# Fitting a minibinder to the strands of a P-II protein

A tryptophan near the end of the target chain offered its broad indole ring to both a strand and a helix of a 63-residue minibinder. That target was a bacterial nitrogen regulatory protein of the P-II family.

Target sequence: MKTVFIVYNQALTERVEHILDKLNIRGYSRWPQVQGRGSINGEPHQGTHTWPALNEAVLTVVEDAKVEELMTLLRRLNDKAEMQGLRAFIWDAEIGI

Starting binder: SKLRVPEPGNMSGQDMLDVMKQMHEDFKKGNGLTIGNYSKEELDQIFRDMIVFFEEEAEKERQ

Backbone model:
């Protein structure tokens, strides 16, 4: 299994959710309004409030068989993003405590 | 190597924090696959920001 962590501009929310639905990825955690003061949309600064990032984050765990198509669809979505795209991290995982 | 992840559809802020810390350490070792044409420094900052965000979420869960 693979963990897939996706951070993206909120404008892409419907597109990301459509990809997950198309691949029948039913179990995921979604966190709206993930706000960072880092380099997602600009310079990394401590204590500044002049650059609010409106992002969402999704974490899911998928079968290895789904990973190639998921990556293909996420790469296409990122390539079409004009000003802000998505970032995804994919890592080998197992479900358990 | 493998991340230990709870059931994805029912993760708390603390669960997310624990996963983000594991992913951050593995990322620093050069492990994992990424999508997006971003520098290592930019991706490292994303992990740091996510850790801060989920630390705050986990604190809310304790109140």
């Amino acid at each position: 299994m693979k963990t897939v962590f996706i951070v993206y501009n909120q404008a892409l929310t419907e597109r990301v959710e459509h990809i997950l639905d198309k691949l029948n990825i039913r179990g995921y955690s979604r966190w709206p309004q993930v706000q960072g003061r880092g380099s997602i949309n600009g310079e990394p600064h401590q204590g500044t409030h002049t650059w609010p990032a409106l992002n969402e984050a999704v974490l899911t765990v998928v079968e290895d068989a789904k990973v190639e198509e998921l990556m293909t669809l996420l790469r296409r979505l990122n390539d079409k993003a004009e000003m802000q795209g998505l970032r995804a991290f994919i890592w080998d995982a197992e479900i358990g405590i | 190597s493998k991340l230990r992840v709870p059931e994805p559809g029912n993760m708390s802020g603390q669960d997310m924090l624990d996963v983000m810390k594991q992913m951050h350490e593995d990322f620093k070792k050069g492990n994992g696959l990424t999508i997006g044409n971003y520098s290592k420094e930019e991706l490292d900052q994303i992990f740091r920001d996510m850790i801060v965000f989920f630390e705050e979420e986990a604190e809310k869960e304790r109140q």

All structures and binding effects described here were predicted by computer, and none was measured at the bench. Each mutant was built from and compared with the reference, the best design up to that point. Swaps always refer to binder residues.

## The first strand and the second helix

L3I left predicted affinity about the same, so the starting design remained the reference. On the binder's first strand, isoleucine kept leucine's contacts with target Thr3 and Trp91 but lost Ala93. The backbone hydrogen bonds to target Asp92 and Glu94 survived, which probably explains the tolerance.

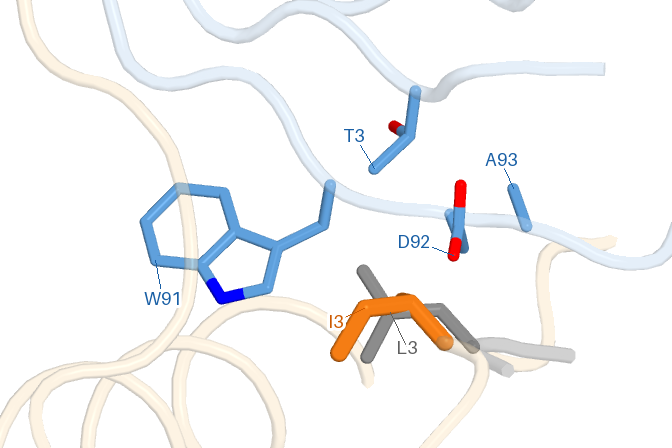
L3I, with the old side chain gray, the new one orange, and target Thr3, Trp91, Asp92 and Ala93 blue. Dashes in these pictures mark polar contacts in a single prediction; only those that persist from model to model count as bonds in the text.

F53W+E61V, in the second helix, was expected to reduce affinity. The larger ring kept target Val34 and reached Gln35, but target Trp31 lost its contact with binder Glu57 and a glancing one with position 61. Neither swap could be blamed alone.

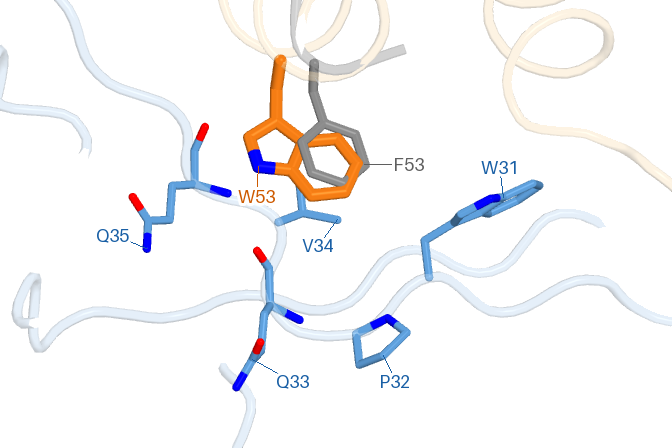
F53W beside target Trp31, Val34 and Gln35.

## The long loop and the two strands

M11L made no appreciable difference to predicted affinity. In the loop after the first strand, leucine lay against target Leu59 as methionine had, adding packing and a backbone hydrogen bond with target Ser29. Either hydrophobic side chain seemed adequate.

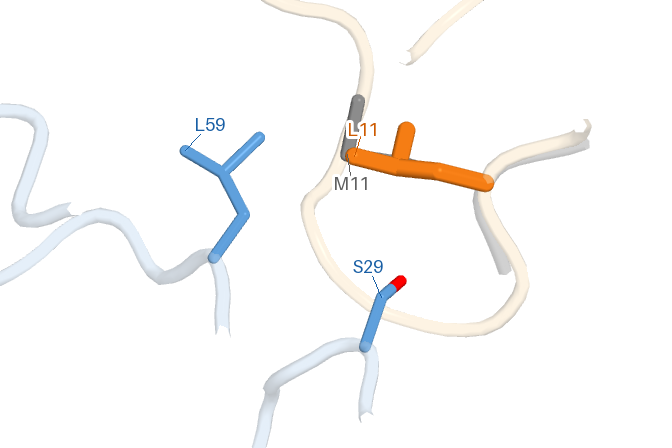
M11L beside target Ser29 and Leu59.

L33H+E61N underperformed in silico. On the second strand, histidine kept the backbone hydrogen bond to target Ile90 but gave up leucine's packing against Met71 and Ile90. A polar ring plausibly suited this greasy patch poorly, although binder position 61 also stopped brushing target Trp31.

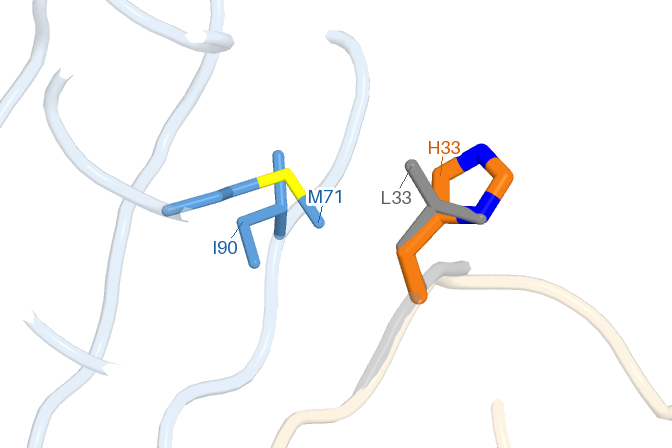
L33H beside target Met71 and Ile90.

I35Y+Y38W was predicted to destabilize the complex. Binder Ile35, on the second strand, had nestled among target Met71, Leu74, Arg75, Ala88 and Ile90. Tyrosine kept the backbone bond to Ala88 but traded packing with Leu74, Ala88 and Ile90 for Asn78 and Leu86, suggesting that it was too long for the hollow. In the following binder loop, Trp38 met target Arg87 as Tyr38 had, and its share in the result was unknown.

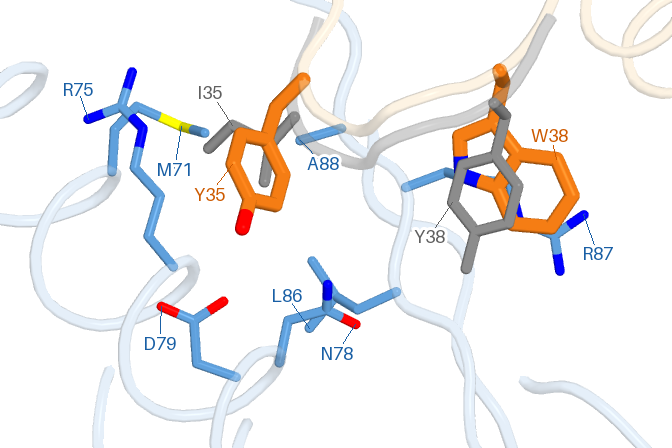
I35Y+Y38W among target Met71, Arg75, Asn78, Leu86 and Arg87.

With V5H+P8H, predicted affinity was far lower. Binder Val5 had rested on target Val61 and paired its backbone with Glu94 and Gly96, while binder Pro8 had hydrogen-bonded to target Ser29 and touched Thr60 and Val61. In the mutant the binder shifted, leaving His5 bonded to target Ser29 and His8 grazing target Tyr28. This stretch apparently could not accommodate the pair of larger, polar rings.

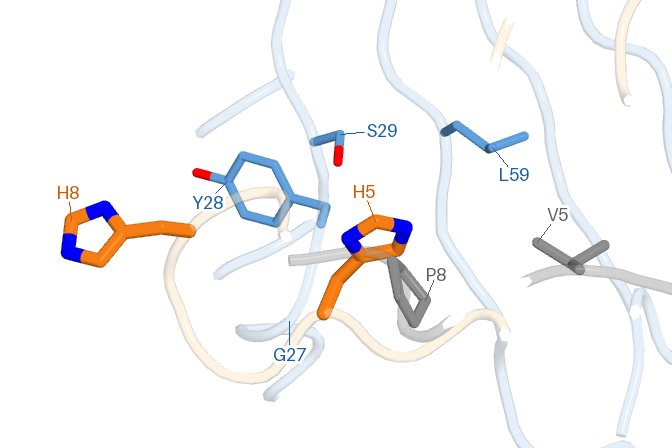
V5H+P8H near target Tyr28, Ser29 and Leu59, with the old binder laid onto the new pose.

## The first helix and the loop before it

M20L was computed to be neutral. Leucine preserved this first-helix position's hydrophobic contact with target Phe5, and new contacts elsewhere, including binder Met50 with target Val7, brought no evident benefit.

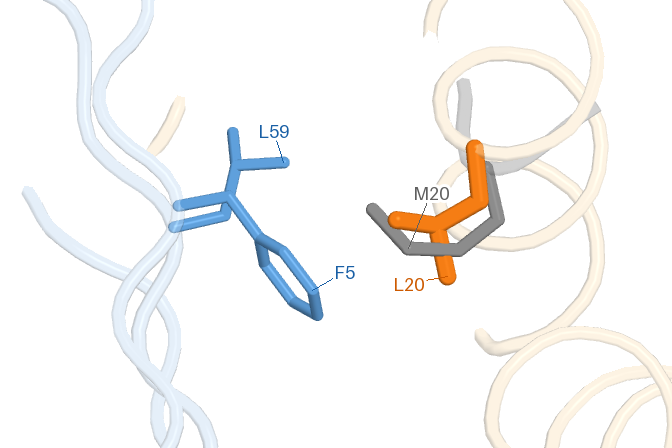
M20L beside target Phe5 and Leu59.

P8Y+D26M was expected to reduce affinity sharply. The binder could no longer be placed reliably, so the fate of Pro8's bonds to target Ser29 and Asp26's contact with target Trp91 could not be read. Proline restricts the backbone, and losing it may have unsettled the loop, but the helix swap could also have contributed.

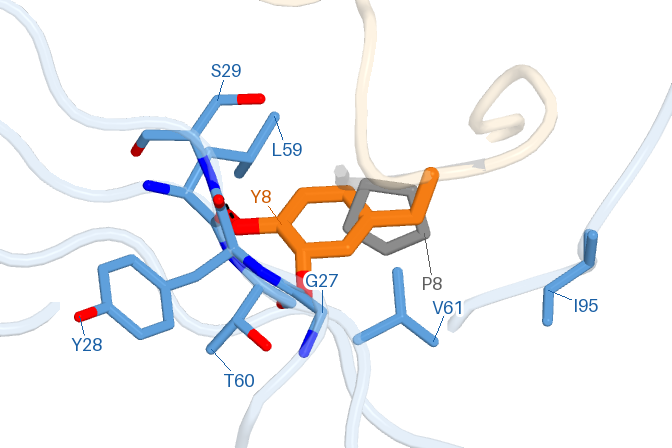
P8Y with target Ser29, Thr60 and Val61.

## Along the second helix

F53Y left predicted affinity essentially unchanged. Tyrosine leaned on target Val34 just as phenylalanine had, and its hydroxyl gained no new partner.

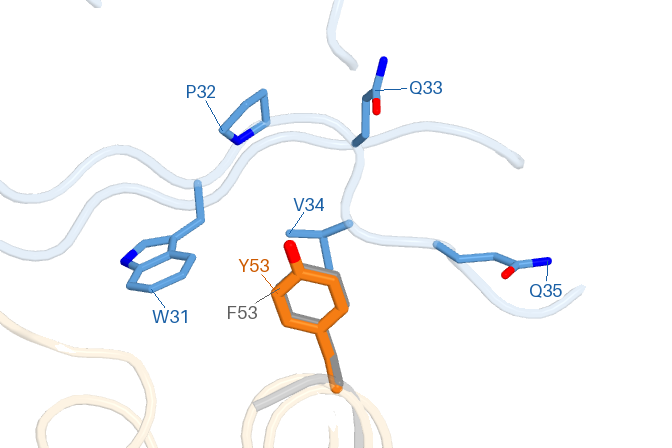
F53Y beside target Trp31, Gln33 and Val34.

F47I+E57L performed on a par with the reference in silico. Isoleucine still met target Phe89, so an aromatic ring seemed dispensable there. Binder Leu57 only skimmed target Trp31, where Glu57 had made fuller contact, while binder Met11 gained contact with that ring.

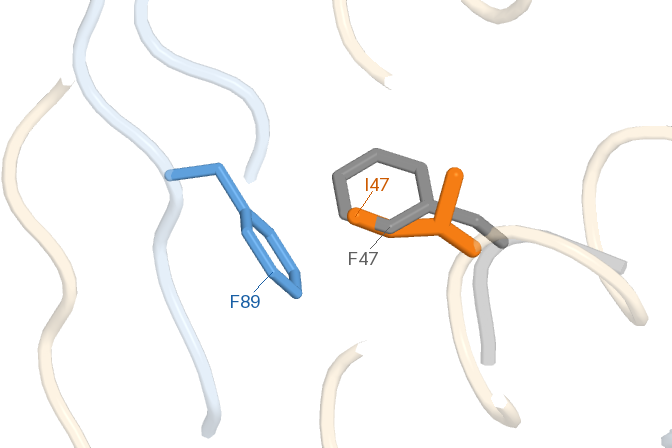
F47I beside target Phe89.

L3I+L43N was predicted to stabilize the complex and became the reference. Binder Leu43 had scarcely reached target Arg87, whereas asparagine hydrogen-bonded to it and also contacted target Phe89. Binder Glu42 gained a backbone hydrogen bond with the same arginine. Ile3 behaved as before, and since L3I alone had been neutral, L43N was the likely cause. An amide can accept a hydrogen bond from arginine, which a leucine side chain cannot.

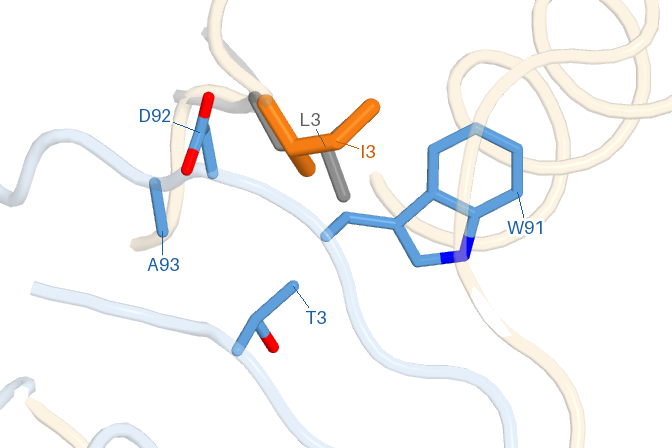
L3I with target Thr3, Trp91, Asp92 and Ala93.

M50L+E57K outperformed that reference in silico, and both swaps were carried forward. Leu50 kept target Phe5 but lost Val34, and Lys57 had no steady partner where glutamate had touched target Trp31. Elsewhere, binder Phe27 moved from target Trp91 to Phe89, and binder Asn31 gained a backbone hydrogen bond with Trp91. The contacts at the swapped positions did not explain the gain.

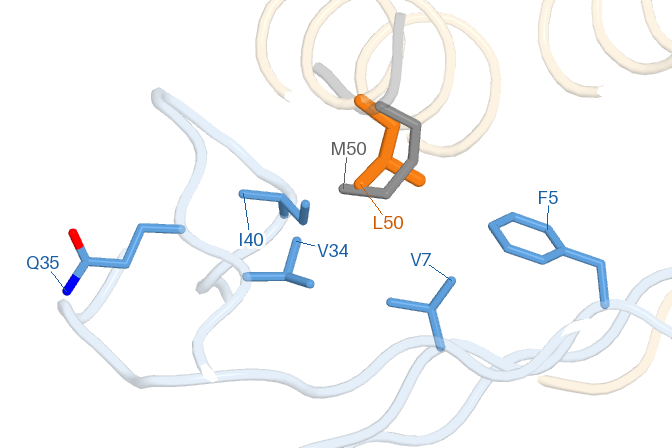
M50L among target Phe5, Val7 and Val34.

## The loops and the second strand

P8S was computed to be unfavorable. Serine held none of proline's contacts with target Ser29 and Val61, although binder Gly9 picked up a backbone hydrogen bond to Ser29. This single swap isolated the proline's value: even a small replacement fell short, suggesting that the ring's shape and rigidity mattered.

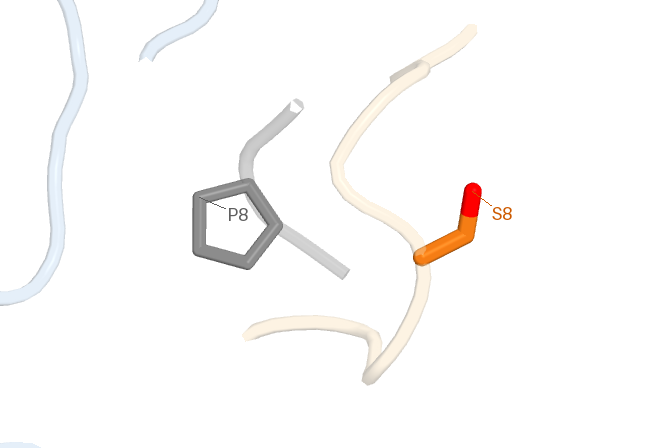
P8S, with the old binder laid onto the new pose and no target residue near enough to draw.

G32A+T34I had little effect on predicted affinity and was not kept. Alanine made firmer contact with target Trp91 than the loop glycine had, and isoleucine replaced threonine against target Phe89. Binder Asn31 lost its bond to Trp91, perhaps offsetting the added packing.

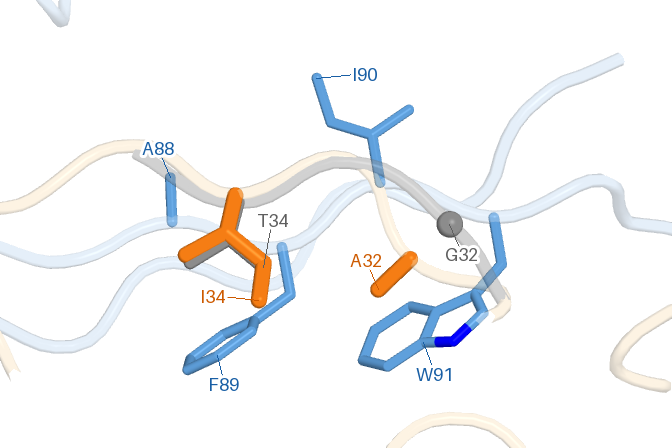
G32A+T34I along target Phe89, Ile90 and Trp91.

## The face and edge of the target sheet

I46M was expected to enhance affinity and became the new reference. In the second helix, isoleucine had touched target Ile40 and Arg87. Methionine kept Arg87 and exchanged Ile40 for Val7 and Phe89. Its longer, unbranched chain probably reached hydrophobic surface on the strands that isoleucine could not.

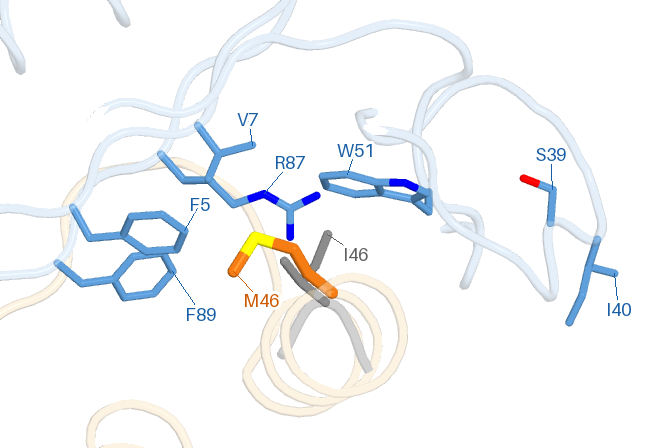
I46M among target Val7, Ile40, Arg87 and Phe89.

V5M+P6T was predicted to destabilize the complex severely. Methionine kept target Val61 and the backbone bond to Gly96, but traded Thr3 for Leu59 and lost the backbone bond to Glu94. Binder position 6 made only faint contact before and after. Extra bulk at position 5, loss of proline's stiffness, or both may have loosened the strand pairing.

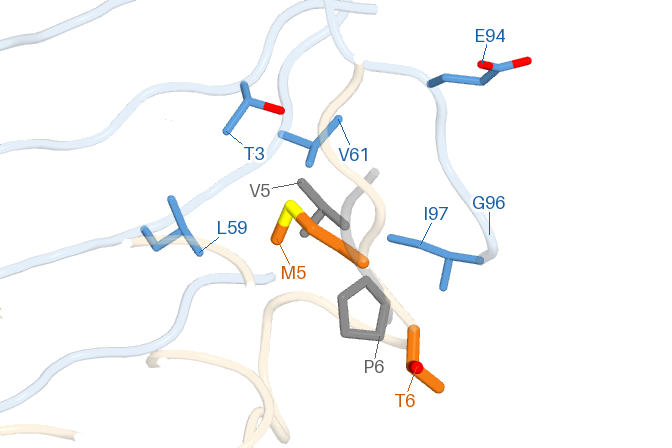
V5M+P6T near target Thr3, Leu59, Val61, Glu94 and Gly96.

For L50E+F54S, predicted affinity was lower. Glutamate stayed against target Phe5 but lost Val34, placing a charge on a nonpolar surface. Serine gave up phenylalanine's contact with target Trp31, although binder Phe53 now touched that ring. Either loss of hydrophobic cover from the second helix could have been responsible.

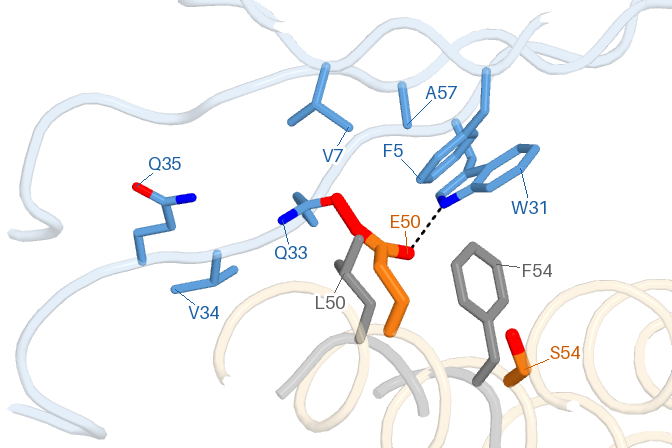
L50E+F54S near target Phe5, Trp31 and Val34.

## The whole interface

The best design carried L3I+L43N+I46M+M50L+E57K, and its predicted affinity was far higher than that of the start.

Final binder: SKIRVPEPGNMSGQDMLDVMKQMHEDFKKGNGLTIGNYSKEENDQMFRDLIVFFEEKAEKERQ

Its confidently modelled interface included salt bridges from binder Arg4 to target Glu94 and from binder Glu56 to target Arg37. In this structure, binder Lys57 did rest against target Trp31.

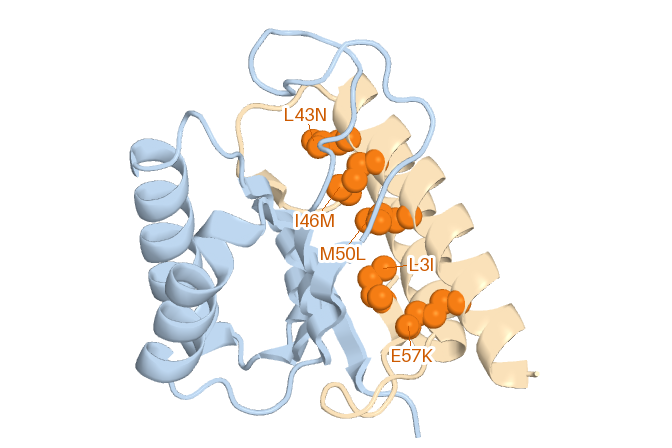
The final complex, with the target pale blue, the binder pale orange and side chains that differ from the start as orange spheres.

The predictions favored a binder whose backbone paired with target Asp92, Glu94 and Gly96 through one strand and with Ala88 and Ile90 through the other. Aliphatic side chains suited these binder strands: leucine or isoleucine at position 3, along with Val5, Leu33 and Ile35. Binder Pro8 was preferred beside target Ser29. Along the second helix, the favored set was a hydrogen-bonding Asn43 for target Arg87, a flexible Met46 for target Val7 and Phe89, and hydrophobic Leu50 and Phe54 for target Phe5 and Trp31. Conservative swaps were tolerated at binder positions 11, 20, 47 and 53.

The predictions argued against replacing Pro8. On the less certain evidence of paired swaps, they also disfavored bulkier residues at binder positions 5 and 35, and polar or charged ones at 33, 50 and 54.